Fitting a nanobody to a MoaD-related domain

The site posed a problem of mixed chemistry: greasy side chains lay among acids and bases, across helices, strands and loops. A binder had to cover the grease without leaving buried charges unpaired. The target was a molybdopterin cofactor biosynthesis MoaD-related C-terminal domain-containing protein from Chloroflexota. All structures and binding effects here were computed, not measured.

Target sequence: MVLENRELRALPLWLMRDYLLELGGVEKPDGSIEGDGWQARLTQLEDFSIGSLKVGQIRLEWQAEEAANARVWPILEKKLLRAGG

Starting nanobody: QVQLVESGGGLVQAGGTLKLSCAASGSISSFYTMAWYRQAPGKQRELVASITSRDRTNYADSVKGRFTISKDNAENTLYLRMNSLKPEDTAVYYCKALEIRDDELYTYWGQGTQVTVSS

Predicted structure:
Amino acid sequence: MVLENRELRALPLWLMRDYLLELGGVEKPDGSIEGDGWQARLTQLEDFSIGSLKVGQIRLEWQAEEAANARVWPILEKKLLRAGG
Amino acid sequence: QVQLVESGGGLVQAGGTLKLSCAASGSISSFYTMAWYRQAPGKQRELVASITSRDRTNYADSVKGRFTISKDNAENTLYLRMNSLKPEDTAVYYCKALEIRDDELYTYWGQGTQVTVSS
Repeated sequence: MVLENRELRALPLWLMRDYLLELGGVEKPDGSIEGDGWQARLTQLEDFSIGSLKVGQIRLEWQAEEAANARVWPILEKKLLRAGG
Repeated sequence: QVQLVESGGGLVQAGGTLKLSCAASGSISSFYTMAWYRQAPGKQRELVASITSRDRTNYADSVKGRFTISKDNAENTLYLRMNSLKPEDTAVYYCKALEIRDDELYTYWGQGTQVTVSS
């Protein structure tokens, strides 16, 4: 089982949710998003500030079987690099 | 390029049954996930049911116990059996497939098939 916790800046929660749904995720009643062999939870955090600039911040909690992680995480990580820099 | 073509839609009375088919132009055994979505007039497209390559299924609460998703890898076809149909099930139904190839995600959609349930 692979566990990841990442705080992501300059990436709104709705966009991260869309990425997870594009990967075959399904939103569950408890607020998590589940795919084949993986689960994610998104939390809106307070903005991150640099002087007068405010940057949105979210937390991604990721849990996956080893095989599912190897298959899916590289795709998701590419989206995160493009969105967050 | 994979093409998906839905069929089996039509007009049916409430309480009736329909079976939708989604024929793929290529092998479906390699797809990561396949799913049925629907869109009623004036509403957003919503997930109805999904099935993984390991045959794990998921259903929207509104259709649980009434609809069954399945696939036939030999026929390269995804199915949705819809029982106990209600007027609220009236929508265009779309087939979706996800393919992971060379660390890239490819998403395919069908053109849709109309289901109309009369009271």

Numbering runs sequentially along each chain, not by an antibody scheme. Each round was built on the template, the best design so far.

Round one made T33N+T52P+L98V+D103N. Thr33 in CDR1 had no steady partner, and Thr52 in CDR2 lay against target Asp36. In CDR3, Leu98 touched target Leu23, and the backbone of Asp103 hydrogen-bonded to target Lys78. With these replacements the predicted hold tightened, and this became the template. The binder shifted: Asn33 hydrogen-bonded to the backbone of target Leu21 and Glu22, Pro52 covered target Gly24 and Val26, Val98 grazed target Glu22, and Asn103 added target Pro74. Binder Tyr32 moved onto target Leu23. An amide suits exposed backbone, so Asn33 may have anchored the new pose, though no replacement was isolated.

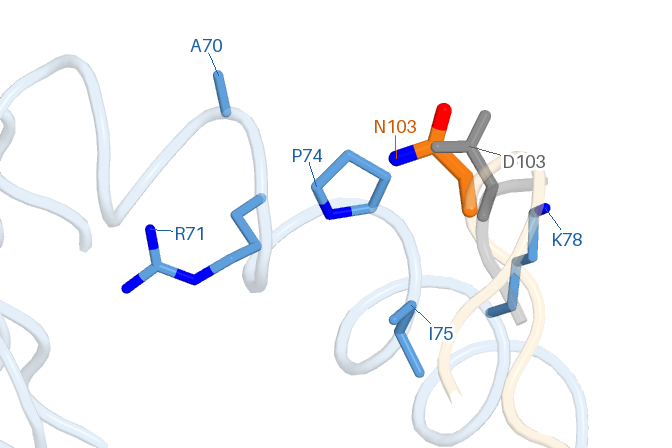
D103N near target Pro74, Ile75 and Lys78, with the old side chain gray, the new one orange and target residues blue. The close-ups each come from a single predicted structure, whose polar contacts are dashed; the text follows the consensus of the predictions, so the two can differ.

Round two evaluated P52L+R56I+N58W+E104Q. Besides Pro52, binder Arg56 and Asn58 touched target Val26, and they hydrogen-bonded to the target backbone at Glu34 and Glu27, respectively. Glu104 formed a salt bridge with target Lys78. The result was a far looser predicted binder, with no reliable pose. Added bulk against the strand and the lost charge pair were both plausible causes.

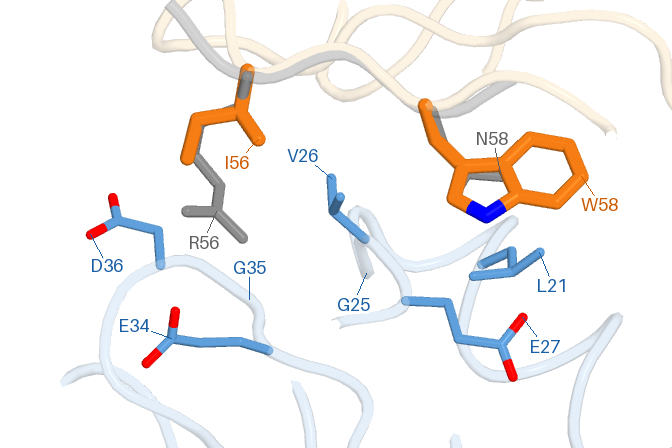
R56I and N58W laid onto the template's pose, near target Val26, Glu27 and Glu34.

Round three checked V98S+L105R, at CDR3 residues that grazed and rested on target Glu22, respectively. In silico it looked like a large downgrade, and the binder found no convincing placement. Arginine might have paired with that glutamate, but perhaps the nearby target Leu23 and Ile75 needed nonpolar cover.

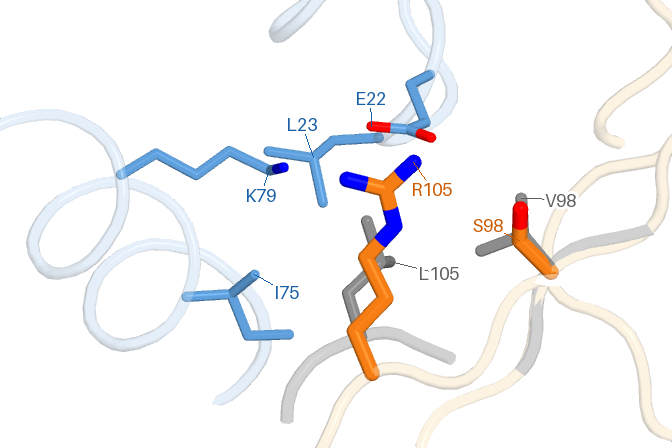
L105R and V98S laid onto the template's pose, near target Glu22, Leu23, Ile75 and Lys79.

Round four made Y32K+R56T+K96R+I100A. Tyr32 lay on target Leu23 and bonded to its backbone, Arg56 lay along the target strands, Lys96 paired with target Glu22, and Ile100 covered target Ile75. Predicted binding afterward was greatly reduced, and the pose was uncertain. Losing the ring and shortening the isoleucine probably stripped away hydrophobic contact.

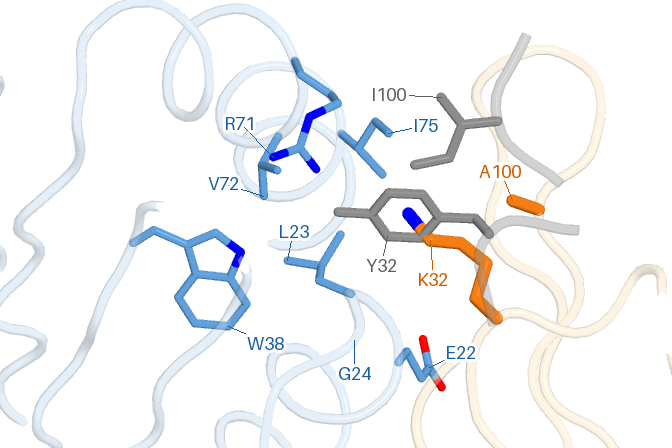
Y32K and I100A near target Leu23, Arg71 and Ile75.

Round five made D55G+N58G in CDR2. Asp55 had no steady contact, while Asn58 touched target Leu21 and Val26 and bonded to the backbone of target Glu27. With this pair the modelled hold tightened greatly, giving a new template. The glycines only brushed target Asp36 and Val26, and binder Tyr32 and Arg56 lost their hydrogen bonds to the target backbone. Binder Arg54, however, gained a salt bridge with target Asp36, despite approaching the like charge of target Arg71. Removing an acid near that aspartate, and freeing the loop, may have let it settle there.

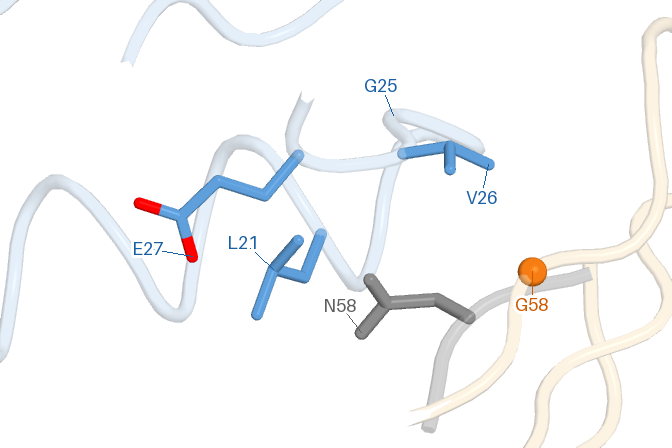
N58G near target Leu21, Val26 and Glu27.

Round six evaluated G58N+L105A. Gly58 skimmed target Val26, and Leu105 now nestled against target Glu22, Leu23 and Lys79. The variant was a much looser predicted binder, without a trustworthy pose. Alanine probably left a gap, although the restored asparagine could have contributed.

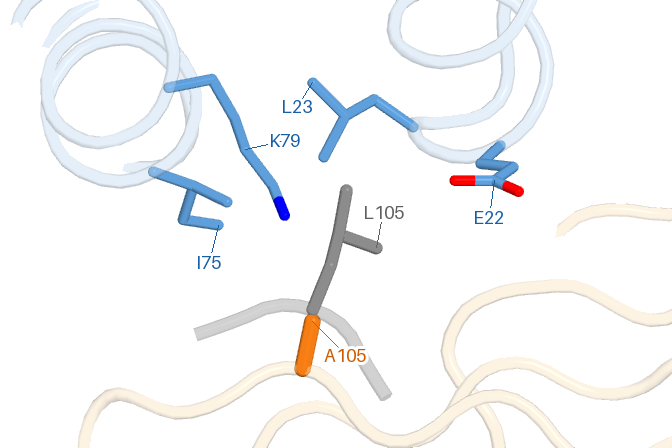
L105A laid onto the template's pose, near target Glu22, Leu23 and Lys79.

Round seven checked N33D+I100S+N103H+L105I. Asn33 held the target backbone, Ile100 and Leu105 lay against the target helices, and Asn103 touched target Pro74, Ile75 and Lys78. Computationally it was a steep downgrade, with no settled pose. Aspartate ordinarily cannot donate hydrogen bonds to backbone carbonyls, and serine offers little to target Ile75, so either could have mattered.

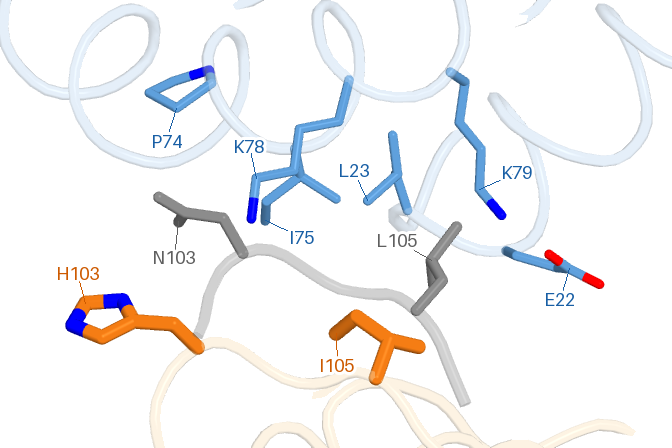
L105I and N103H laid onto the template's pose, near target Leu23, Pro74, Ile75 and Lys78.

Round eight made D102S+L105F. Asp102 bonded through its backbone to target Lys78, and Leu105 sat between target Leu23 and Lys79. Predicted binding was sharply reduced. Yet Ser102 kept the bond, and Phe105 reached further, to target Tyr19 and Ile75. The contacts did not explain the loss, though crowding or the missing acid near the lysine might have.

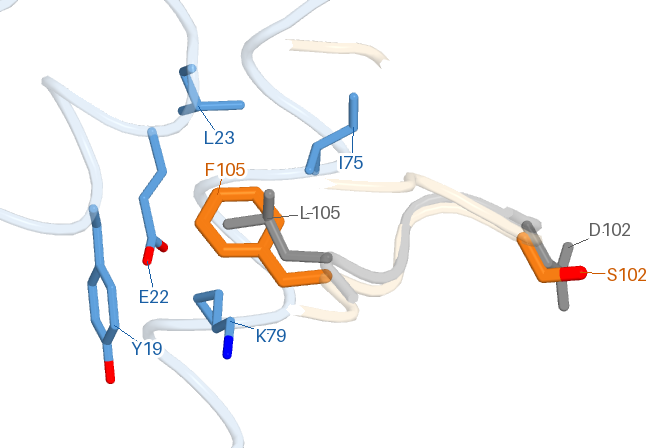
L105F and D102S near target Tyr19, Leu23, Ile75 and Lys79.

Round nine made N33V+I100L+N103I+L105F, at the residue bonded to the target backbone and the CDR3 residues around target Ile75 and Leu23. With these the computed hold loosened greatly, and no dependable pose emerged. Valine could not supply the side-chain hydrogen bonds of Asn33, and extra grease apparently did not compensate.

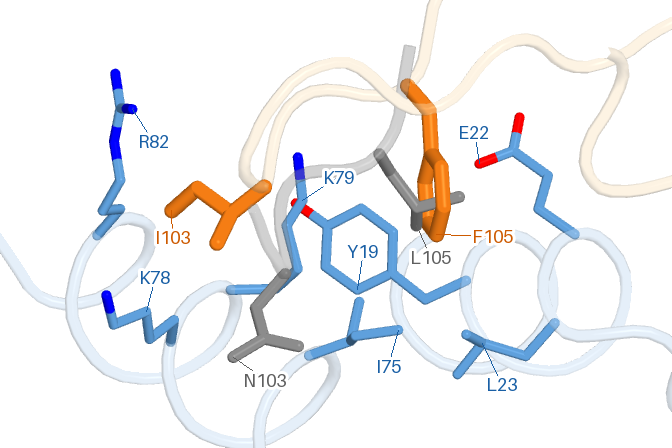
L105F and N103I near target Tyr19, Ile75, Lys78 and Lys79.

Round ten evaluated just I100L+L105F, where the template met target Ile75 and Leu23. This was a far looser predicted binder, with an unresolved pose. Both asparagines were intact and both replacements were hydrophobic, which suggested that shape mattered at one or both positions.

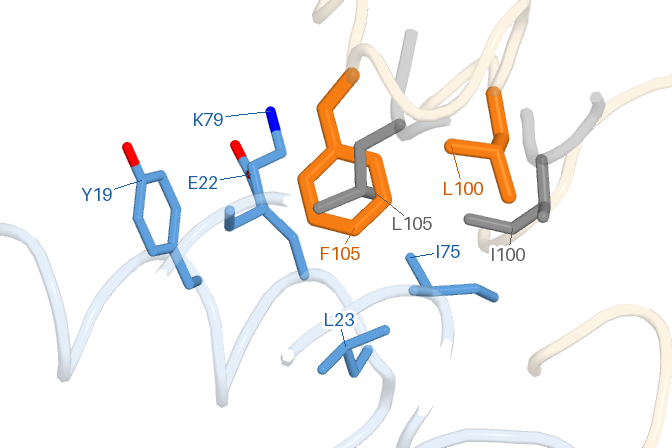
L105F and I100L near target Tyr19, Leu23 and Ile75.

Round eleven checked P52T+G58N+V98L+N103D, restoring starting residues at positions that touched target Gly24, Val26, Glu22 and the Pro74 helix, respectively. In silico it looked like a major downgrade. The binder slid, with Thr52 back on target Asp36 and Tyr32 leaving target Leu23 for Trp38, Arg71 and Val72. Binder Asn33 lost its hydrogen bonds, so its anchoring seemed to depend on the surrounding residues.

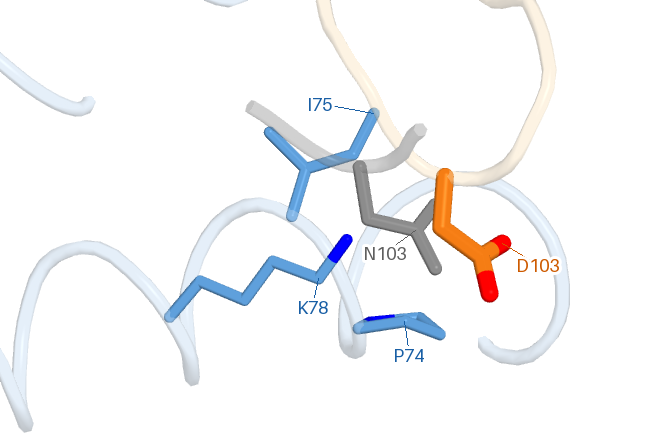
N103D near target Pro74, Ile75 and Lys78.

Round twelve made I100T+T107I in CDR3. Ile100 covered target Ile75, and Thr107 grazed target Glu22. Predicted binding was reduced, though less drastically. Thr100 only just reached target Ile75, while Ile107 pressed on the glutamate. Trading a hydrophobic pairing for grease against a charge was probably a poor exchange.

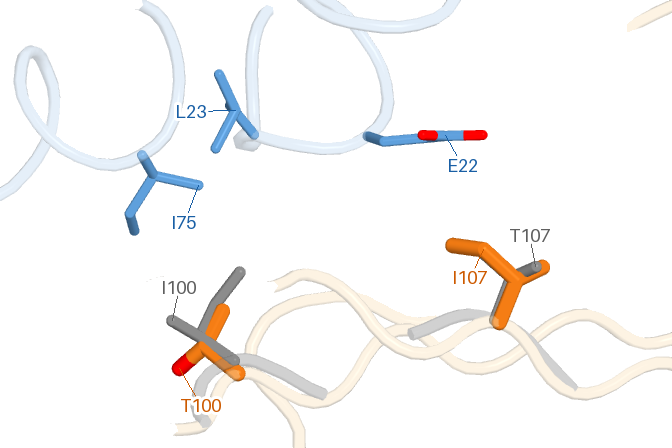
I100T and T107I near target Glu22, Leu23 and Ile75.

Round thirteen made P52A+T57V+D102E+L105I. Pro52 rested on target Gly24, Thr57 brushed target Val26, Asp102 bonded to target Lys78, and Leu105 lay against target Leu23 and its neighbors. With these the modelled hold loosened considerably. Ala52 made only glancing contact and Glu102 lost the backbone bond, while Val57 changed little and Ile105 added target Ile75. Small losses of fit may have accumulated.

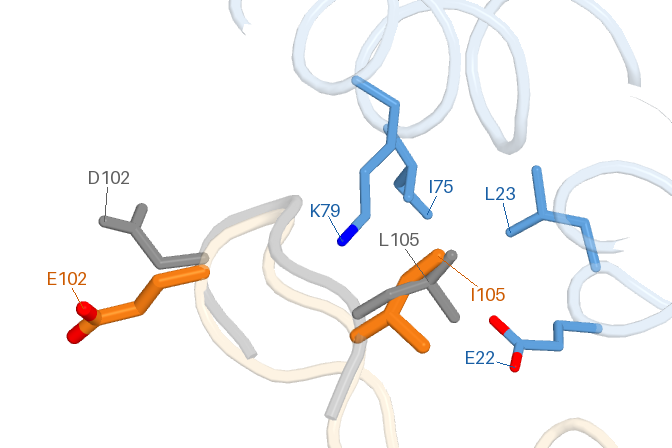
L105I and D102E near target Glu22, Leu23, Ile75 and Lys79.

Round fourteen evaluated R54N+G58N+I100N+T107Y. Arg54 paired with target Asp36, Ile100 covered target Ile75, and Gly58 and Thr107 skimmed target Val26 and Glu22. The outcome was a far looser predicted binder that could not be placed reliably. Giving up the salt bridge and the hydrophobic cover together was a likely cause.

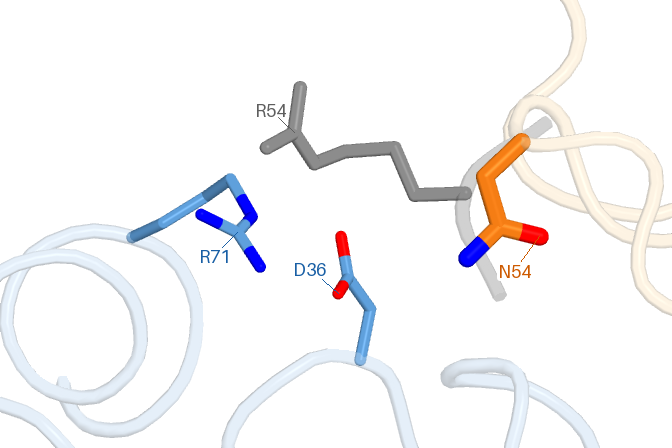
R54N laid onto the template's pose, near target Asp36 and Arg71.

Round fifteen checked R54K+G58A+V98Q+L105Y. Arg54 and Gly58 faced target Asp36 and Val26, while Val98 and Leu105 both touched target Glu22. It looked like a large downgrade in silico, with no credible pose. Lysine kept the charge but not the geometry of arginine, and the larger CDR3 side chains may not have fitted.

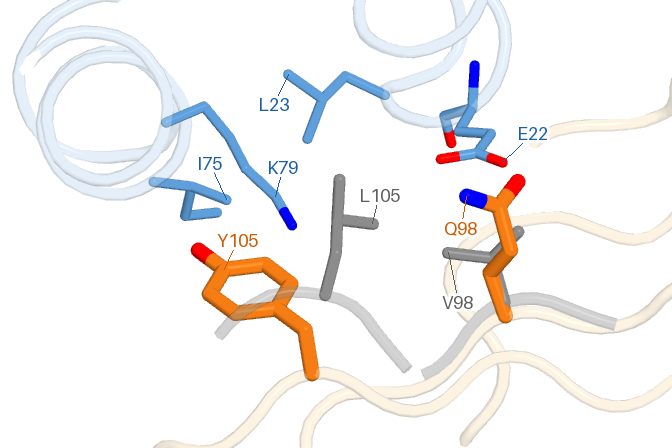
L105Y and V98Q laid onto the template's pose, near target Glu22, Leu23 and Lys79.

Round sixteen made G58N+N103G. Gly58 grazed target Val26, and Asn103 lay across target Pro74, Ile75 and Lys78. Predicted binding was plainly reduced. Asn58 rested on the valine, and binder Leu105 and Thr107 gained hydrogen bonds to target Lys79 and Glu22, but Gly103 hardly reached the helix. That lost packing may have outweighed the gains. The milder loss also suggested that Asn58 alone did not explain the earlier collapses.

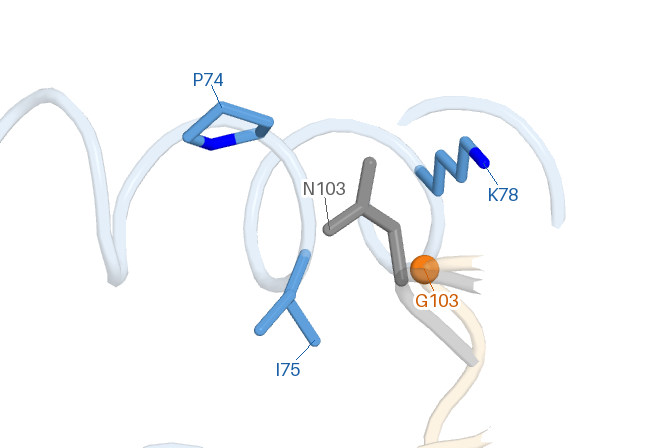
N103G near target Pro74, Ile75 and Lys78.

The best design was the round five template, carrying T33N+T52P+D55G+N58G+L98V+D103N. It was predicted to bind far better than the start, with moderate confidence in its interface.

Final nanobody: QVQLVESGGGLVQAGGTLKLSCAASGSISSFYNMAWYRQAPGKQRELVASIPSRGRTGYADSVKGRFTISKDNAENTLYLRMNSLKPEDTAVYYCKAVEIRDNELYTYWGQGTQVTVSS

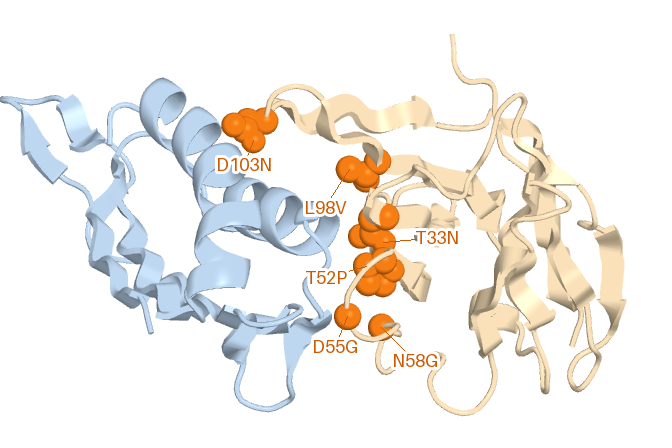
The final complex, with the target pale blue, the binder pale orange and side chains that differ from the start as orange spheres.

The predictions favored a closely fitted hydrophobic center, with binder Ile100 on target Ile75 and binder Leu105 and Tyr32 on target Leu23. Around it they favored an amide at binder position 33 for the target backbone, compact Pro52 and Val98, Asn103 against the target helix, and glycines at binder positions 55 and 58. The rim matched charges, with binder Arg54 to target Asp36, Lys96 to target Glu22, and Glu104 to target Lys78, which also bonded to the backbone of binder Asp102. Replacements always came in groups, so these individual roles remain inferences. The clearest thing to avoid was disturbing binder positions 100 and 105: every variant that did so was predicted to bind worse, whether the new side chain was smaller, larger, polar or merely an isomer.